Substitutions in a minibinder against a CheX-like protein from Zhongshania

An arginine stands out in the binding site, offering a binder both a charged tip and a long aliphatic stem. It sits on a helix of the target, a chemotaxis phosphatase CheX-like domain-containing protein from Zhongshania, which is paired here with an 86-residue minibinder. All structures and outcomes are computed, so each comparison rests on a prediction and not on an experiment.

Target sequence: MSNKIIVPSQSSVSEMLSMLYGVEVDVDEVSSVNFSGVFIATFINDDGGTVAFCAADPSFVAYSGAALSMMPAGGAEDMIESGEFSKTSIDNFYEVINVCSRLLMSDSSMHLKLDKVLSPAEGEVVVNDFTASTTVGFSLKIPRYGVGKMAFCIS

Starting binder: MEYEPEEFVISFFKFVAKNLDLFTRLAFKFIANRMKELLENYISRLSPEQREEVKRILVEIREDKRKKFSEFSSELRKLEKMVEEN

This is the structural model for those sequences.
């Protein structure tokens, strides 16, 4: 059994989200990741230890969640402006990242699962305490909504 | 990722079948709505062979032995009929 976690590529993220939304999602890999003010989705191993996380800016959380349920873009934009995210928006973001969890795994990789979504304040401890061996970040254009950024940090 | 629309429809249905184990009921609710939208928009452009493939996939999803999405069975049967009647 392998301890390896698969590092998502730009093409794998683009393909997964394009299929999930039923439209092409343009994804570009970015050279640096800003961990200030981000939501954190944690991935745990079978022992309950955090082995990876997804960091997502407020725009990605709002737009990715809105695209899943086809909510009006104006509602997403309101949440980004106010910084107040509804339970529905957070639940939708969780589902998007849950689908993306497959990108971290193969038949022979470490088993992991999405644990929870943390607000920027809650996630600060996770970011500060986590030692990543690899970080890959992405900028994503979600058609009919907008641009968001997210990254995977992998132990 | 550049598809003709009818090829994208087939790829989407295959994606759903392949990843059924991953979806929660909440996610599948949205996916089922997407399946309906794609068929309503593009069913007339599917070849007979493509329509048979979509029907086969819909049956596979509805008959999934995990019974995870039994609450969607009626909705899936309606999509199957849509494919059969067009």

That arginine, R102, meets N19, D21 and L22 of the starting binder. The binder's first helix also lies across target M16, M19 and L20, the following loop reaches target V99 and E95, and the second helix runs past target E95 toward L68, S69, M70 and Y21. Every substitution is in the binder, and each variant is built on and compared with the best design so far, called the reference.

With F8->M and L22->I, both in the first helix, the modelled interaction gets stronger. Binder M8 keeps the contact with target G22 but leaves M19, while I22 keeps the backbone hydrogen bond to target N98 and the contact with R102 but leaves V99. Elsewhere, binder F30 gains target N92 and binder F12 slips away from target M19. Neither substitution can be credited alone, and both enter the reference.

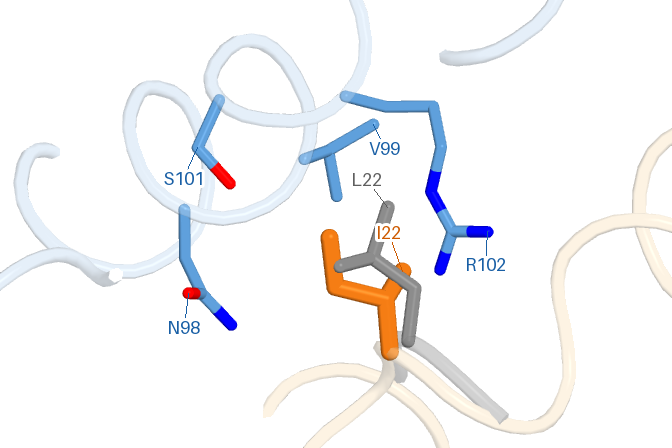
Binder L22->I beside target N98, V99 and R102, with the old side chain in gray, the new one in orange and target residues in blue. These views use one predicted model apiece and draw its polar contacts as dashes; the description keeps to bonds found in a majority of the models.

R34->I, in the second helix, makes the modelled interaction much weaker. The arginine lies against target Y21 and M70 and donates hydrogen bonds to the backbone of Y21 and A67. An isoleucine side chain cannot supply these bonds, which may be why, with its present neighbours, the binder has no reliable placement. The reference keeps R34.

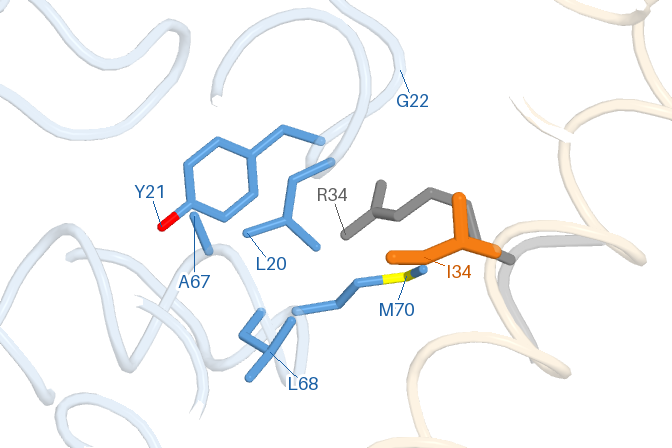
Binder R34->I among target Y21, A67 and M70.

Combining F30->W and N33->V in the second helix leaves the modelled interaction about as strong as before. The tryptophan still rests on target L68 and S69 but loses N92, and the valine settles against target M70, which the asparagine only grazes. A loss and a gain may cancel, or both may matter little. Neither substitution is retained.

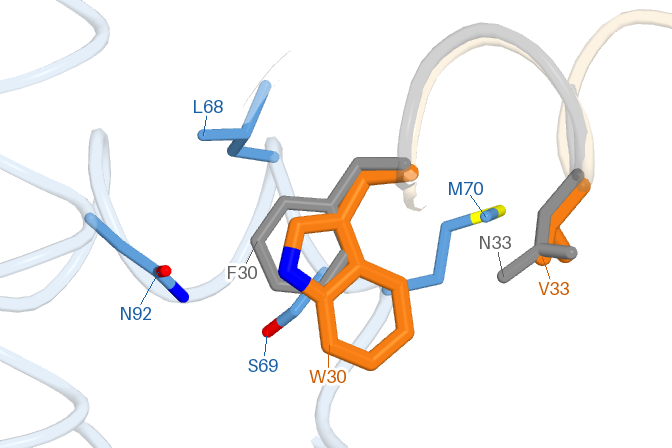
Binder F30->W and N33->V near target L68, S69, M70 and N92.

After I22->V, at the end of the first helix, the modelled interaction is far weaker. Valine, one carbon smaller, preserves both the backbone hydrogen bond to target N98 and the contact with R102, so the local contacts do not explain the drop. Farther away, binder M8 loses target G22 and binder R34 loses target M70, suggesting a shift in how the binder sits. I22 stays.

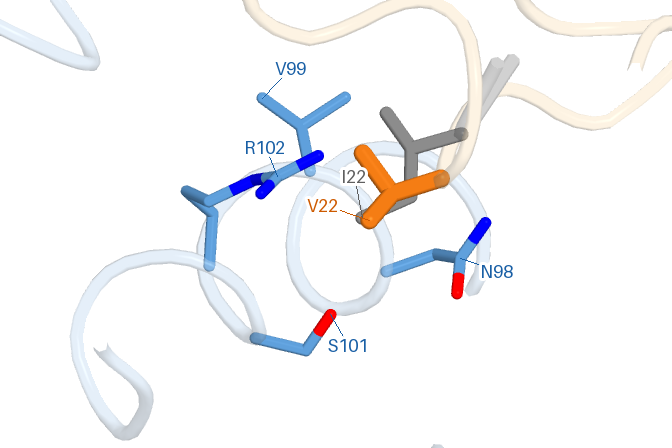
Binder I22->V beside target N98, V99 and R102.

F30->Y adds a hydroxyl to a ring on the second helix, and the modelled interaction strengthens. The ring keeps its contacts with target L68, S69 and N92, and the tyrosine now also forms a hydrogen bond to N92. The benefit plausibly comes from giving that amide a polar partner without disturbing the packing. Y30 is carried forward.

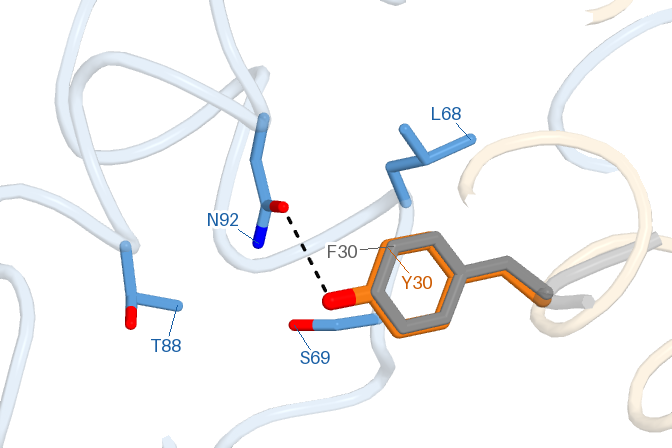
Binder F30->Y with target L68, S69, T88 and N92.

The variant carrying F12->H, in the first helix, has a stronger modelled interaction. The phenylalanine only skims target M19, L20 and G22, whereas the histidine hydrogen-bonds to the backbone of M19 and L20 and rests on G22. The target helix ends here, and helix ends tend to expose backbone carbonyls, which probably suit a polar ring better than a hydrocarbon one. H12 joins the reference.

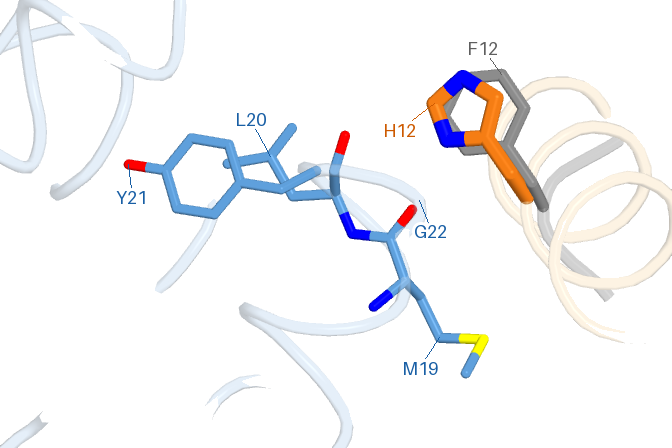
Binder F12->H next to target M19, L20, Y21 and G22.

When E2->D and Y3->A in the N-terminal loop accompany I22->R and Y30->M, the modelled interaction becomes much weaker. Binder positions 2 and 3 only brush target E24, before and after. R22 keeps the backbone bond to target N98 but brings a positive charge close to R102, and M30 keeps the tyrosine's packing partners but loses the hydrogen bond to target N92. Repulsion and the missing bond could both contribute, though their shares cannot be separated. The reference is unchanged.

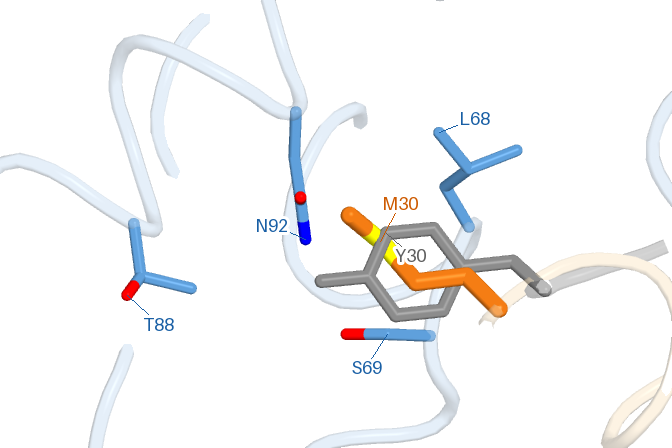
Binder Y30->M with target L68, S69, T88 and N92.

Together, R34->Y and E37->D in the second helix weaken the modelled interaction sharply. In the reference, R34 bonds to the backbone of target Y21 and A67, while E37 touches target M70 and forms a salt bridge with R144. The variant has no dependable pose from which to read new contacts. A rigid ring may fit poorly in place of the arginine, or the shorter aspartate may fall short of target R144. Both are discarded.

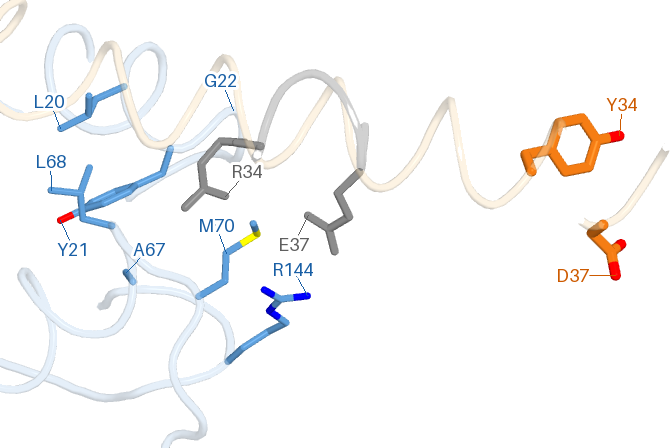
Binder R34->Y and E37->D, laid onto the reference pose, near target Y21, A67, M70 and R144.

For I22->K, the modelled interaction is weaker. The lysine still lies against target R102, but the backbone hydrogen bond and the packing with target N98 are both gone. A flexible, positively charged chain is probably a poor replacement for a compact hydrophobic one beside an arginine. The reference retains isoleucine.

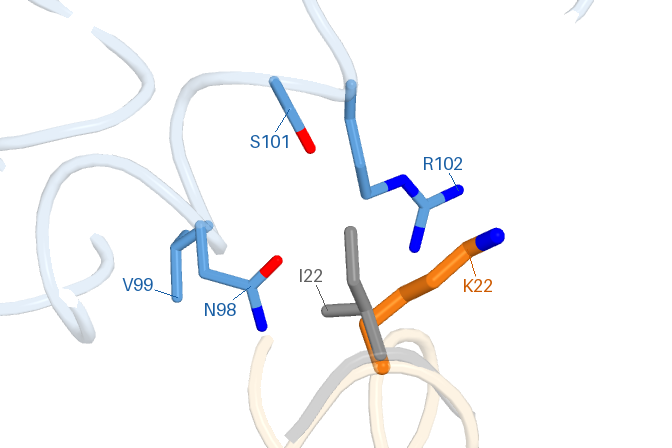
Binder I22->K beside target N98, V99 and R102.

F23->L, in the loop between the first two helices, gives a far weaker modelled interaction. The phenylalanine sits on target V99, and with leucine the binder can no longer be placed with confidence. Since both side chains are hydrophobic, the size or flat shape of the ring seems to matter. F23 remains.

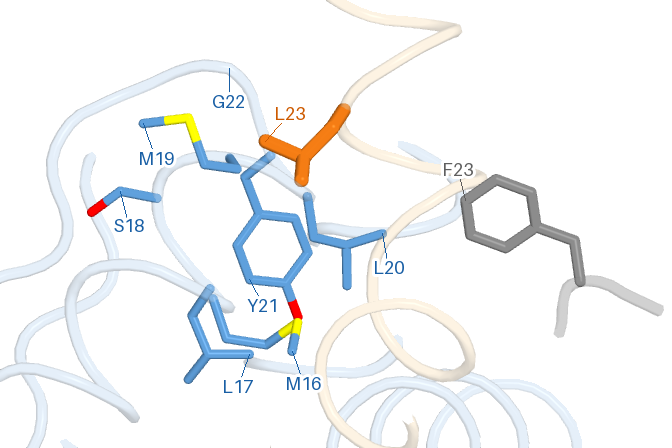
Binder F23->L, laid onto the reference pose, with the target stretch from M16 to G22.

With L38->R in the second helix, the modelled interaction weakens greatly. The leucine makes only glancing contact with target G22, and the variant's position on the target is uncertain. So light a contact does not account for the loss, although a new positive charge near target R144 is one possible cause. The substitution is dropped.

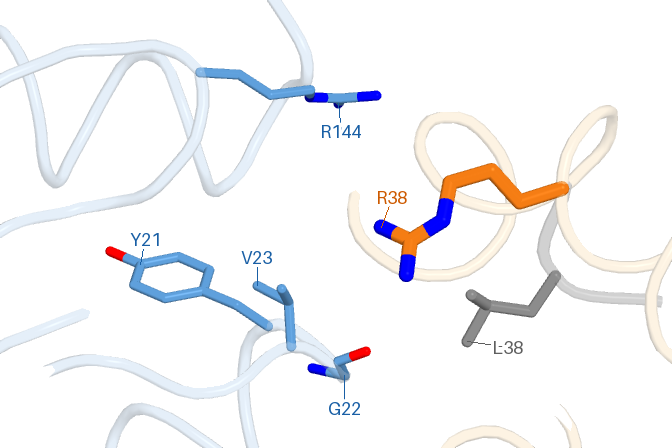
Binder L38->R, overlaid on the reference pose, near target Y21, G22, V23 and R144.

Introducing F15->D into the first helix leaves the modelled interaction much weaker. The phenylalanine covers target M16, M19 and L20, and no trustworthy arrangement emerges without it. Aspartate would remove most of that hydrophobic cover and put a charge against nonpolar side chains, a likely reason for the loss. The reference keeps F15.

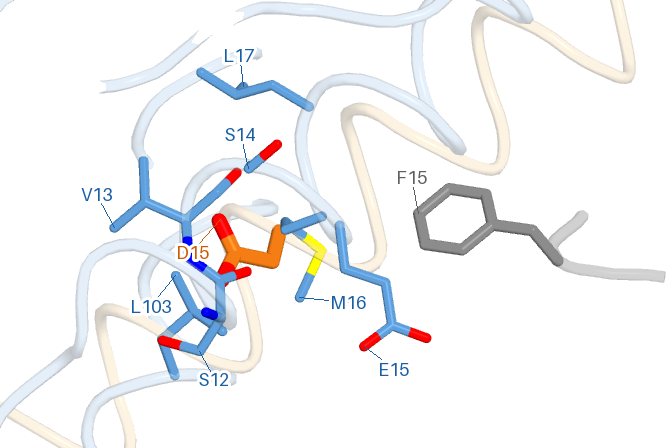
Binder F15->D, overlaid on the reference pose, with target E15, M16, L17 and L103.

S11->L in the first helix and Y30->L in the second produce no appreciable change in the modelled interaction. Binder position 11 loses its contact with target M19, and L30 stays on target L68 and S69 but gives up N92 altogether. Meanwhile, binder F15 gains target V99 and binder L26 gains target D91, which may offset those losses. Tyrosine thus appears replaceable in this pairing, but the reference keeps S11 and Y30.

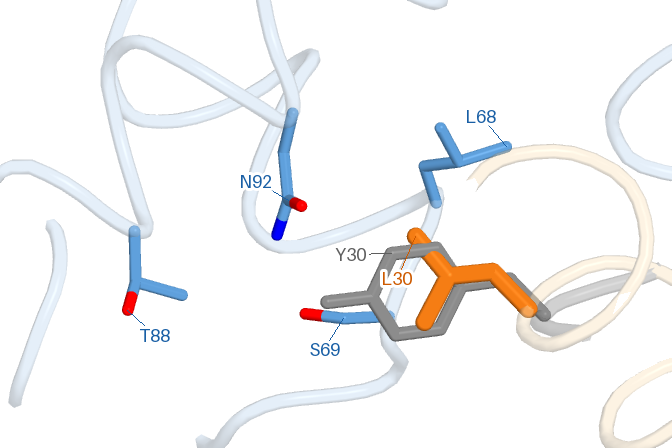
Binder Y30->L with target L68, S69, T88 and N92.

A variant combining M1->S at the N-terminus with A27->T, R34->I and E37->Y in the second helix shows a stronger modelled interaction. S1 scarcely reaches target E24, while T27 hydrogen-bonds to target E95, against which alanine merely rests. I34 loses the arginine's bonds to the target backbone but still contacts Y21 and M70. Y37 stays on target M70 and exchanges the salt bridge with R144 for a hydrogen bond, and binder L38 now settles onto target G22.

All four substitutions pass into the reference, even though R34->I alone greatly weakens the modelled interaction in an earlier background. Perhaps the bonds made by T27 and Y37, or by the previously adopted H12 and Y30, hold the binder well enough for hydrophobic contact to suffice at position 34. No variant isolates the source of the gain.

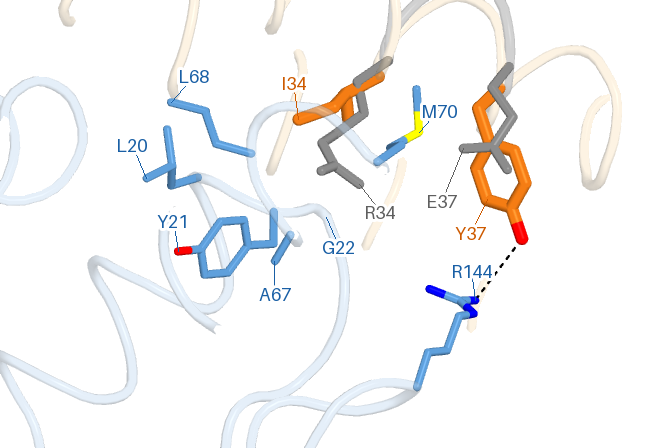
Binder R34->I and E37->Y among target Y21, A67, M70 and R144.

Pairing L26->I in the second helix with K65->A in a later loop makes the modelled interaction far weaker. L26 leans on target E95, K65 has no persistent target contact, and the variant finds no well-defined pose. Branching close to the backbone may spoil the fit at position 26, but an indirect effect of K65->A on the fold cannot be excluded. Neither is kept.

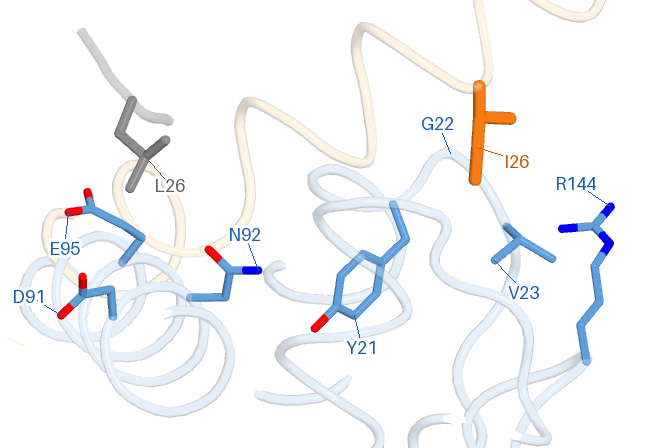
Binder L26->I, laid onto the reference pose, with target D91, N92 and E95.

The best design overall carries M1->S, F8->M, F12->H, L22->I, A27->T, F30->Y, R34->I and E37->Y. Its modelled interaction is much stronger than that of the starting binder, and its interface is predicted with confidence.

Final binder: SEYEPEEMVISHFKFVAKNLDIFTRLTFKYIANIMKYLLENYISRLSPEQREEVKRILVEIREDKRKKFSEFSSELRKLEKMVEEN

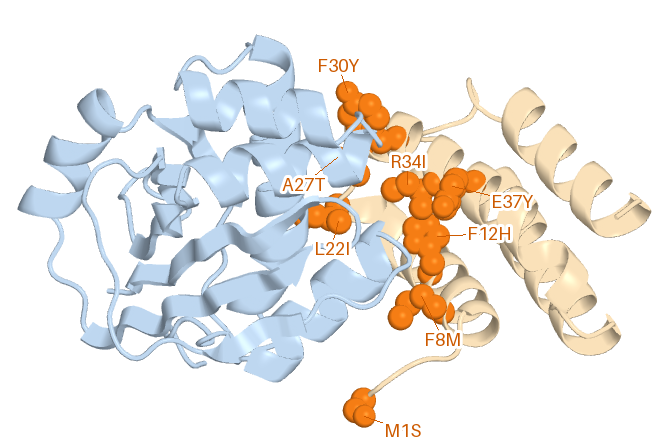
The whole final complex, with the target in pale blue, the binder in pale orange and the side chains that differ from the start as orange spheres.

Against this target, the predictions favor a hydrophobic center bordered by hydrogen bonds. The center calls for phenylalanine at binder position 15, over target M16, M19 and L20, and at position 23, over target V99. Target R102 is served by binder N19 and D21, with isoleucine preferred at position 22. Around these, the favored design sets H12 against the target backbone at M19 and L20, T24, L26 and T27 against target E95, and Y30 against target L68, S69 and N92. Target Y21 and M70 accept arginine at binder position 34, or isoleucine in the final setting, where binder Y37 spans target M70 and R144.

The predictions disfavor aspartate at binder position 15, leucine at 23, valine or a positive charge at 22, and arginine at 38. They also argue against R34->Y with E37->D, against L26->I with K65->A, and against removing binder R34 without regard to the residues around it.